Engineer: The target is PTS sugar transporter subunit IIA from Oceanivirga salmonicida, possibly one domain of it, with this sequence: MLKDLLTEDRINVIDACDKWEDAIKIATLPLVNSGKVSNDYINEIVQNIYKYGTYIILADGFALPHGSPGKNVNETSLSLLHIKKSVKLINENVNTFLVLATKDSTSHIDILKELSEILLKKESFNILVSGEKKEILELLNNNNKKEEN
The starting design is a nanobody, numbered straight along its chain like the target: QVQLVESGGGLVQAGGSLRLSCAASGRTINRYAIGWFRQAPGKEREFVAAIIWGLGVTYYADSVKGRFTISRDNAKNTVYLQMNSLKPEDTAVYYCAATRIVNGRMTAGNADYWGQGTQVTVSS

Predicted starting complex, target first:
């Protein structure tokens, strides 16, 4: 599931970014340009951060920017941005932004379950935030290789 | 940095239900999984259920799947454990615990914060 949403064109690396608002915009633009979300989705995420603070930061250096399921979202989609020089988000340094857009609550839950398996494994998390596109793609292809015992 | 206060324990008949609450406070709770362990007399503390606060993702011990449900209330910063179809072997002190998600799945060894415990007794 993640491998189908987070394709090569959805994984991007840049050297630096001045402000976290710009980082959110850069991370979300692939979804706007492909019609997966409306441009209002960027503003929704930014306004939520102004209002609620750093609710999107789930681990050191890693943020999951997202808005409400279905509100400004046409299709369930993901976009990952790695920034080599971390950006300050309020009081936290972030180098990896994974933008999550979900059309409904069911797809939202399924994506979050798969993402949790990556975040709960230190090795997998380190690959996800590495900025190494080839290794990230390999991680996502291997994530579905579970043995049932 | 994270404080956990349990409530809701008590005595209940087998087959009955009980809901535990764990009120959480502190900065950066979105980086934590919050969950429950239990300890029966003479036994080691065992994992029951957890929820990853920032994601809402839940996971359970096999012994409680289908009977217990963990949930959160974002407005109250509270985690609930709904315990249905209770059995005498569910009798234990239940502890709320929190661990950073980067530390992996919650274990007794990696939990950073603990509540005081609340007694659940299931009579036959």
The structures we discuss are computed models, and the outcomes are computed too: they rank predicted interfaces, and no affinity here is measured.

Engineer: The first design makes a single mutation, L55V, in CDR2. What does L55 do in the starting model, and what follows from the change?

Analyst: The binder's L55 sits against L58, in a target loop, and against L112 and S116 on a target helix. The mutation keeps the side chain greasy but shortens it. L55V underperforms the starting design in silico by a wide margin, so the start remains the running best. The model no longer places the binder reliably, so V55 has no contacts worth reading. A likely reason is size: valine is smaller than leucine and may fill this apolar spot less well.

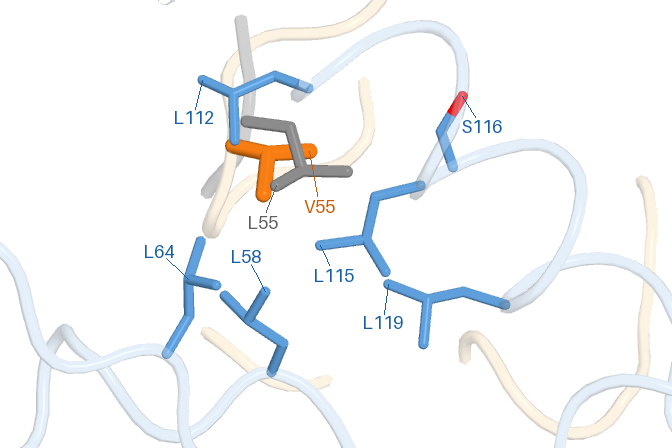
Close-up of L55V, with the old side chain in gray, the new one in orange and the target's L58, L64, L112, L115, S116 and L119 in blue. In every panel, a dashed line is a polar contact in that particular model; the description keeps to bonds found in a majority of the models.

Engineer: Next is CDR3, with G104L on the running best. Glycine has no side chain, so does it touch anything?

Analyst: Only marginally: G104 grazes the target's L120, a helix residue. Leucine would offer that neighbour a large apolar group. The predicted effect is strongly negative, and the running best is unchanged. There is no dependable placement for L104, so its contacts can't be described. My inference is that there is little room at this position for a bulky side chain.

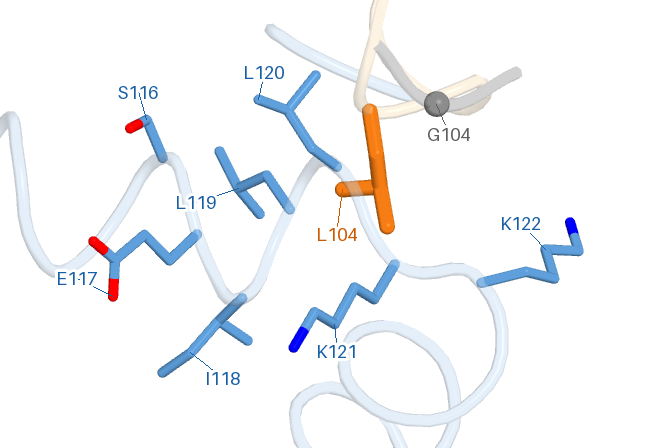
Close-up of G104L, the variant laid onto the earlier design's pose, with the target's S116, E117, I118, L119, L120, K121 and K122.

Engineer: The same glycine changes again, this time to a smaller apolar residue: G104V. The old contact is the same slight brush with L120. Does the smaller size matter?

Analyst: Not enough to help. G104V also falls far below the running best, which stays in place. Again the modelled interface is too uncertain to assign V104 any contacts. Since valine is smaller than leucine, the difficulty may lie in having a side chain here at all, rather than only a very large one.

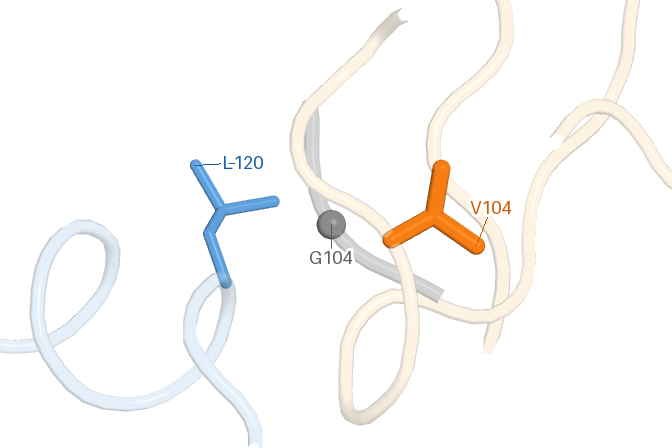
Close-up of G104V beside the target's L120.

Engineer: The next design combines three mutations: G54D in CDR2, with R100E and I101A in CDR3. What do the old residues contribute?

Analyst: G54 makes only slight contact with the target's L58. R100 forms a salt bridge with D60, and I101 lies against L58 and L119. So the mutations add a negative charge, reverse a positive one and trim an apolar side chain. Together they underperform by a wide margin in silico, and the running best holds. None of the three new residues has a reliable modelled position. R100E would set a negative charge near the negative D60, which plausibly hurts, but the three effects can't be separated.

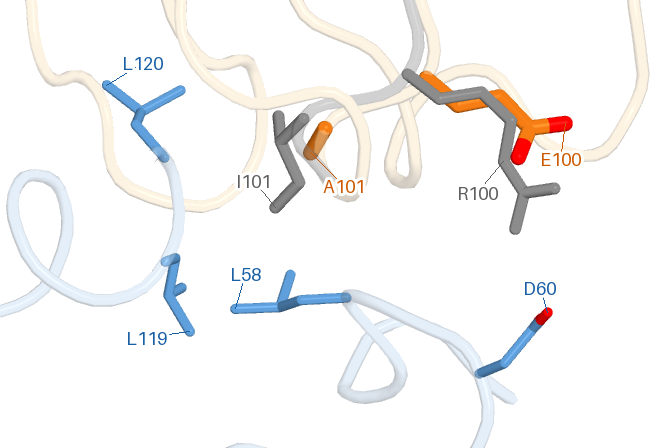
Close-up of R100E and I101A, the variant laid onto the earlier design's pose, with the target's L58, D60, L119 and L120.

Engineer: Back to a single mutation on the running best, L55I. L55 still rests on L58, L112 and S116. How does isoleucine compare?

Analyst: The predicted effect is neutral: L55I ranks about level with the running best, and it isn't carried forward. I55 keeps all three of the old contacts. Elsewhere, the binder's R105 now reaches L120, while I101 loses its contact with L58. Isoleucine matches leucine in size and greasiness, which probably explains why it is tolerated where the smaller valine is not.

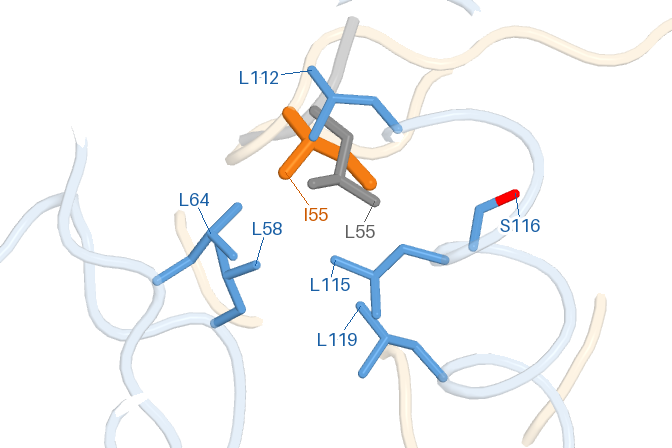
Close-up of L55I with the target's L58, L64, L112, L115, S116 and L119.

Engineer: Another triple follows: T28S in CDR1, L55V in CDR2 and G104I in CDR3. T28 just touches the target's E92, L55 has its usual apolar contacts, and G104 grazes L120. What is predicted?

Analyst: A large loss, with the running best unchanged. The model offers no trustworthy contacts for S28, V55 or I104. L55V is already strongly negative by itself, so it is probably enough to account for much of this result. What T28S and G104I add can't be read from the combination.

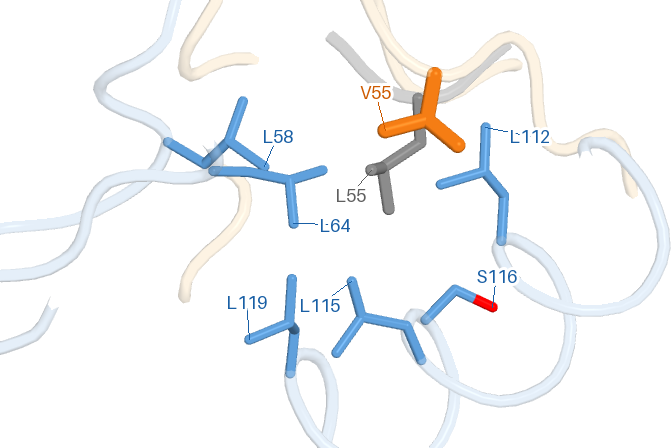
Close-up of L55V from the triple mutant, the variant laid onto the earlier design's pose, with the target's L58, L64, L112, L115, S116 and L119.

Engineer: Now R31T, L55F and R100F together. R31, in CDR1, lies along I57 and L58 and makes salt bridges with D60 and E92. L55 covers L58, L112 and S116, and R100 pairs with D60. Does aromatic bulk make up for the lost charge?

Analyst: Not in this combination, which underperforms by a wide margin and leaves the running best in place. No contacts can be assigned with confidence to T31, F55 or F100. The design removes two positive charges that face acidic target residues, a plausible cost. Phenylalanine is also larger than the leucine it replaces at 55, and nothing here tells us which change matters most.

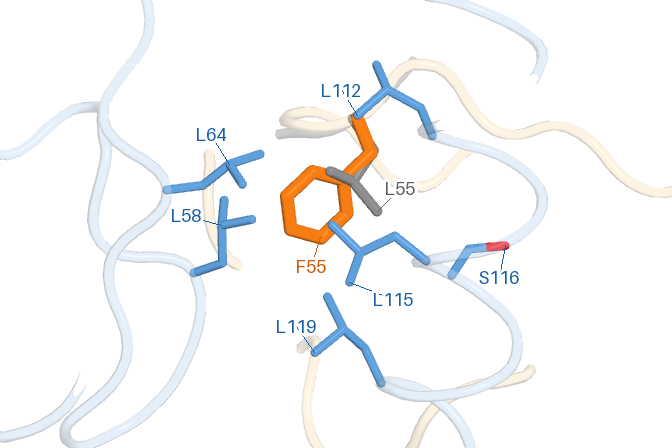
Close-up of L55F, the variant laid onto the earlier design's pose, with the target's L58, L64, L112, L115, S116 and L119.

Engineer: G104F is next, alone on the running best. The glycine's only contact is still that light touch on L120. Can an aromatic ring use it?

Analyst: The prediction says no, and by a large margin. The running best stays as it is, and F104 has no dependable placement. Leucine, valine and phenylalanine have now each been modelled alone at 104 with the same result. That fits the idea that the position needs glycine, whether for space or for the backbone freedom glycine allows.

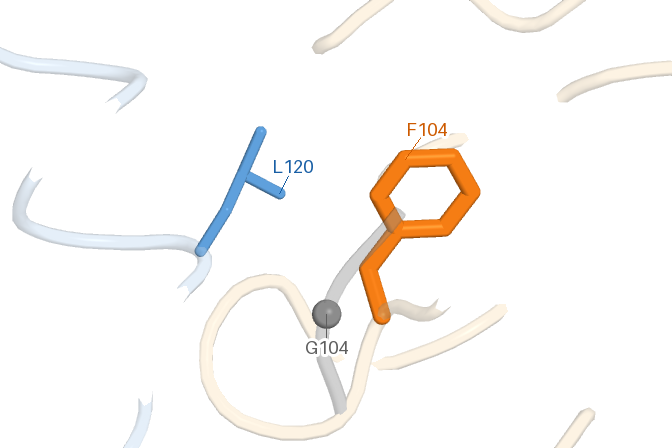
Close-up of G104F beside the target's L120.

Engineer: The following design has R31W, G104V and R105I. R31 has its salt bridges to D60 and E92 and its contacts with I57 and L58, while G104 and R105 each make slight contact with L120. What happens?

Analyst: This one ranks far below the running best, which is kept. W31, V104 and I105 all lack a reliable modelled position. G104V is strongly negative alone, so it is a likely contributor. R31W also gives up a positive charge near two acidic residues, but its own effect, like that of R105I, isn't isolated.

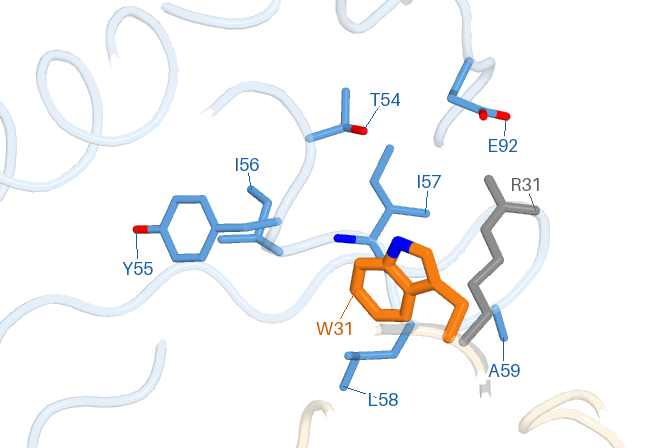
Close-up of R31W, the variant laid onto the earlier design's pose, with the target's T54, Y55, I56, I57, L58, A59 and E92.

Engineer: Another three together: R31Q in CDR1, I52L in CDR2 and I101V in CDR3. R31 is the residue with the two salt bridges, I52 sits on L120, and I101 covers L58 and L119. Is the charge at 31 needed?

Analyst: Apparently not in this setting. The triple outperforms the running best in silico and replaces it, so Q31, L52 and V101 are carried forward. Q31 lies against I57, L58 and A59, without the salt bridges. L52 keeps L120 and adds S116, while V101 touches L119 and L120 but no longer L58. N30 also loses the hydrogen bond from its side chain to the backbone of Y55. With contacts both gained and lost, the list doesn't explain the improvement, and credit can't be divided among the three mutations.

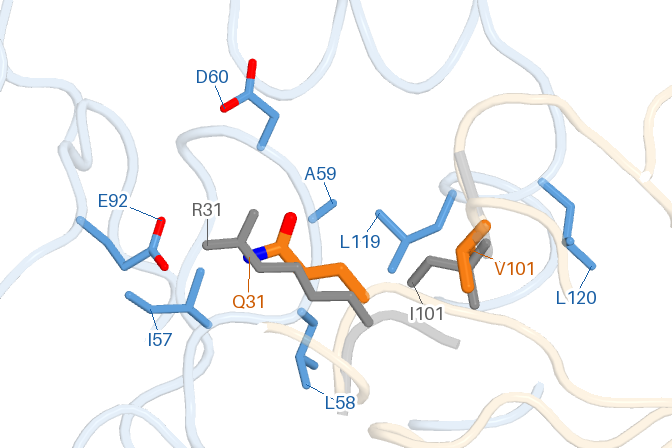
Close-up of R31Q and I101V with the target's I57, L58, A59, D60, E92, L119 and L120.

Engineer: On this new running best, the next design makes R27M and Q31K in CDR1 and L55R in CDR2. R27 has no steady target contact, Q31 rests on I57, L58 and A59, and L55 is on L58, L112 and S116. Does restoring a positive charge at 31 help?

Analyst: Not in this company: the predicted effect is strongly negative, and the running best is unchanged. M27, K31 and R55 have no contacts the model can support. The plainest suspect is L55R, which brings a charged side chain to a largely apolar spot. That is an inference, since no design tests these three separately.

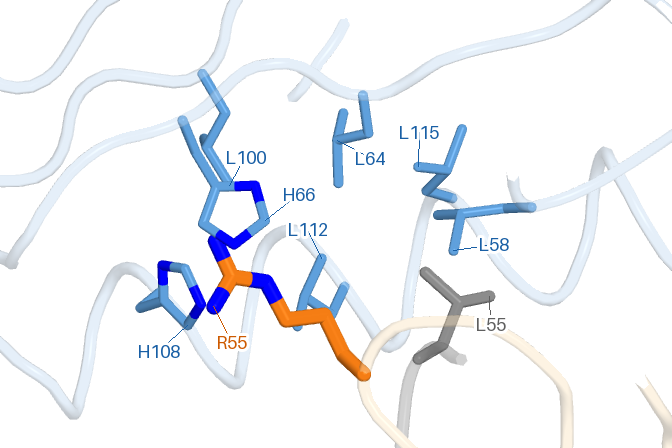
Close-up of L55R, the variant laid onto the earlier design's pose, with the target's L58, L64, H66, L100, H108, L112 and L115.

Engineer: Then a single CDR3 mutation, V102T. V102 lies against F125 on a target helix. What does swapping an apolar residue for a polar one of similar size do?

Analyst: V102T outperforms the running best and takes its place, so T102 is carried forward. The contact itself is unchanged, as T102 still lies against F125. The listed contacts therefore don't account for the gain. They show only that threonine can occupy the position without giving up its neighbour.

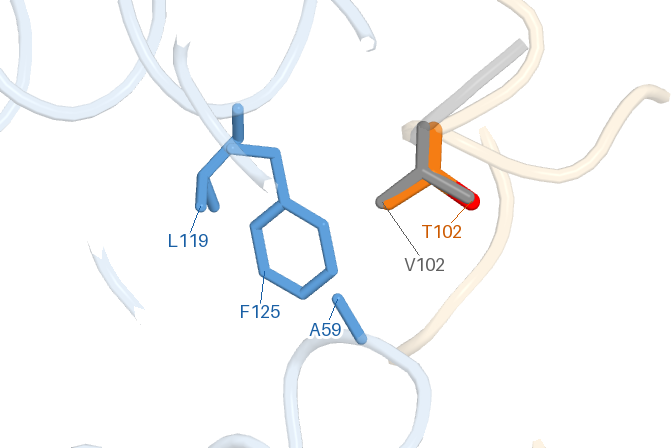
Close-up of V102T with the target's A59, L119 and F125.

Engineer: In CDR1, T28G comes next. T28 makes only a faint contact with E92, on a target strand. Does removing its side chain matter?

Analyst: Hardly. T28G ranks about the same as the running best, which is retained with T28. G28 has no steady contact with the target. Losing so slight a contact seems to cost little, which suggests that the threonine side chain isn't doing much in this context.

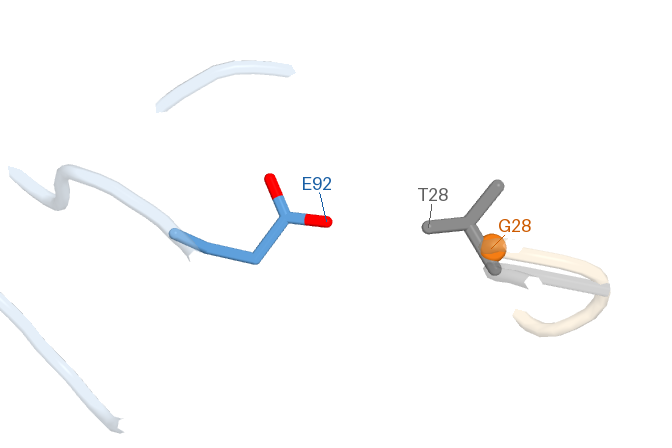
Close-up of T28G with the target's E92.

Engineer: One position in from there is N30S. In the running best, N30 lies against Y55 in a target loop. Is the smaller polar residue any different?

Analyst: It is, and the predicted effect is positive: N30S becomes the running best. S30 keeps Y55 and gains a hydrogen bond from its side chain to the backbone of I57. Nearby, R27 forms a salt bridge with E92, and the Q31 side chain hydrogen-bonds to the backbone of D60. This is a single mutation, so the gain belongs to it. The smaller serine may let this stretch of CDR1 settle closer to the target loop, allowing the extra polar contacts.

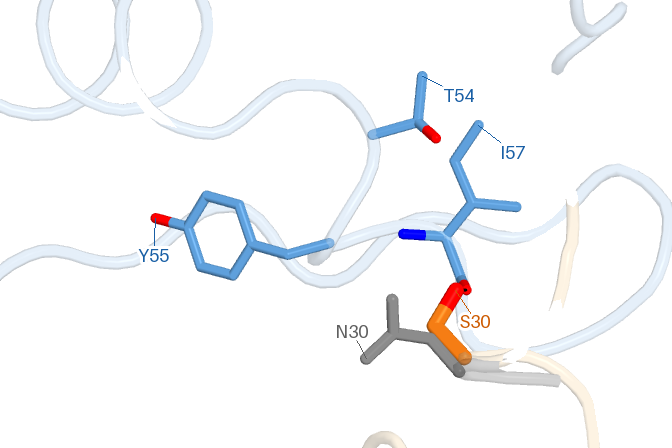
Close-up of N30S with the target's T54, Y55 and I57.

Engineer: With those contacts in place, consider Q31Y. Q31 touches I57, L58 and A59 and has its hydrogen bond to the backbone of D60. What does tyrosine do?

Analyst: It underperforms the running best, though not by the wide margin seen with many other designs, and Q31 is kept. Y31 holds the same three apolar contacts and hydrogen-bonds to E92 instead of the D60 backbone. However, R27 loses its salt bridge with E92. Trading that pairing of opposite charges for a neutral hydrogen bond is a plausible reason for the drop.

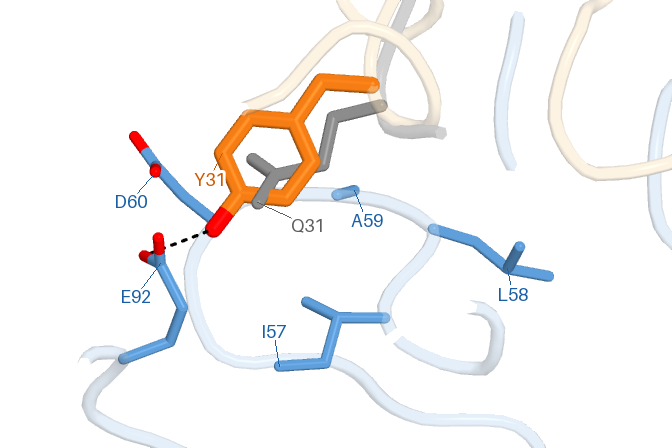
Close-up of Q31Y with the target's I57, L58, A59, D60 and E92.

Engineer: That is the last design. Which one finishes on top, and how does it compare with the start?

Analyst: The N30S design is the overall best. It carries N30S, R31Q, I52L, I101V and V102T, and it is predicted to outperform the starting design by a large margin. Its sequence is: QVQLVESGGGLVQAGGSLRLSCAASGRTISQYAIGWFRQAPGKEREFVAAILWGLGVTYYADSVKGRFTISRDNAKNTVYLQMNSLKPEDTAVYYCAATRVTNGRMTAGNADYWGQGTQVTVSS

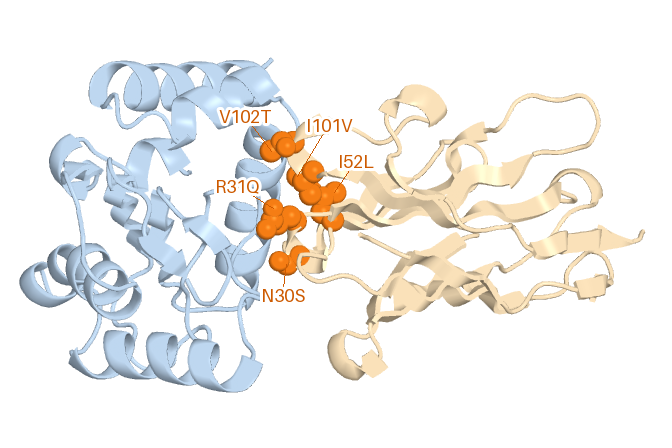
The whole final complex, with the target in pale blue, the binder in pale orange and the side chains that differ from the start as orange spheres.

Engineer: What does this target want from a binder, then?

Analyst: The predictions favor a binder that covers an apolar helical surface with CDR2 and CDR3 while CDR1 makes polar contacts along the neighbouring loop and strand. At 55, they favor leucine or isoleucine against L58, L112 and S116. Valine alone is strongly negative there, and phenylalanine and arginine appear only in combinations that fail badly. V57, resting on L112, K113 and S116, is never varied, so its importance is untested.

Engineer: And the rest of CDR2 and CDR3?

Analyst: L52 and V101 suit the leucine-rich helices, but they arrive together with Q31, so their separate value is unknown. At 102, threonine is favored over valine beside F125, for reasons the contacts don't show. Position 104 is best left as glycine: three different side chains each do badly there alone. R100 is less clear. It starts out paired with D60 but has no listed contact in the final model, and its replacements are modelled only within combinations.

Engineer: What about CDR1?

Analyst: Serine is favored over asparagine at 30, where it meets Y55 and the I57 backbone. At 31, a neutral, polar glutamine serves well, and tyrosine is worse. R27 looks worth keeping for its salt bridge with E92, although no design tests it alone. Position 28 is more forgiving, since glycine does about as well as threonine. Above all, avoid shrinking or charging the side chain at 55, adding one at 104, or placing negative charge near D60 and E92. The advice about charge is the least certain, because it rests on combined mutations.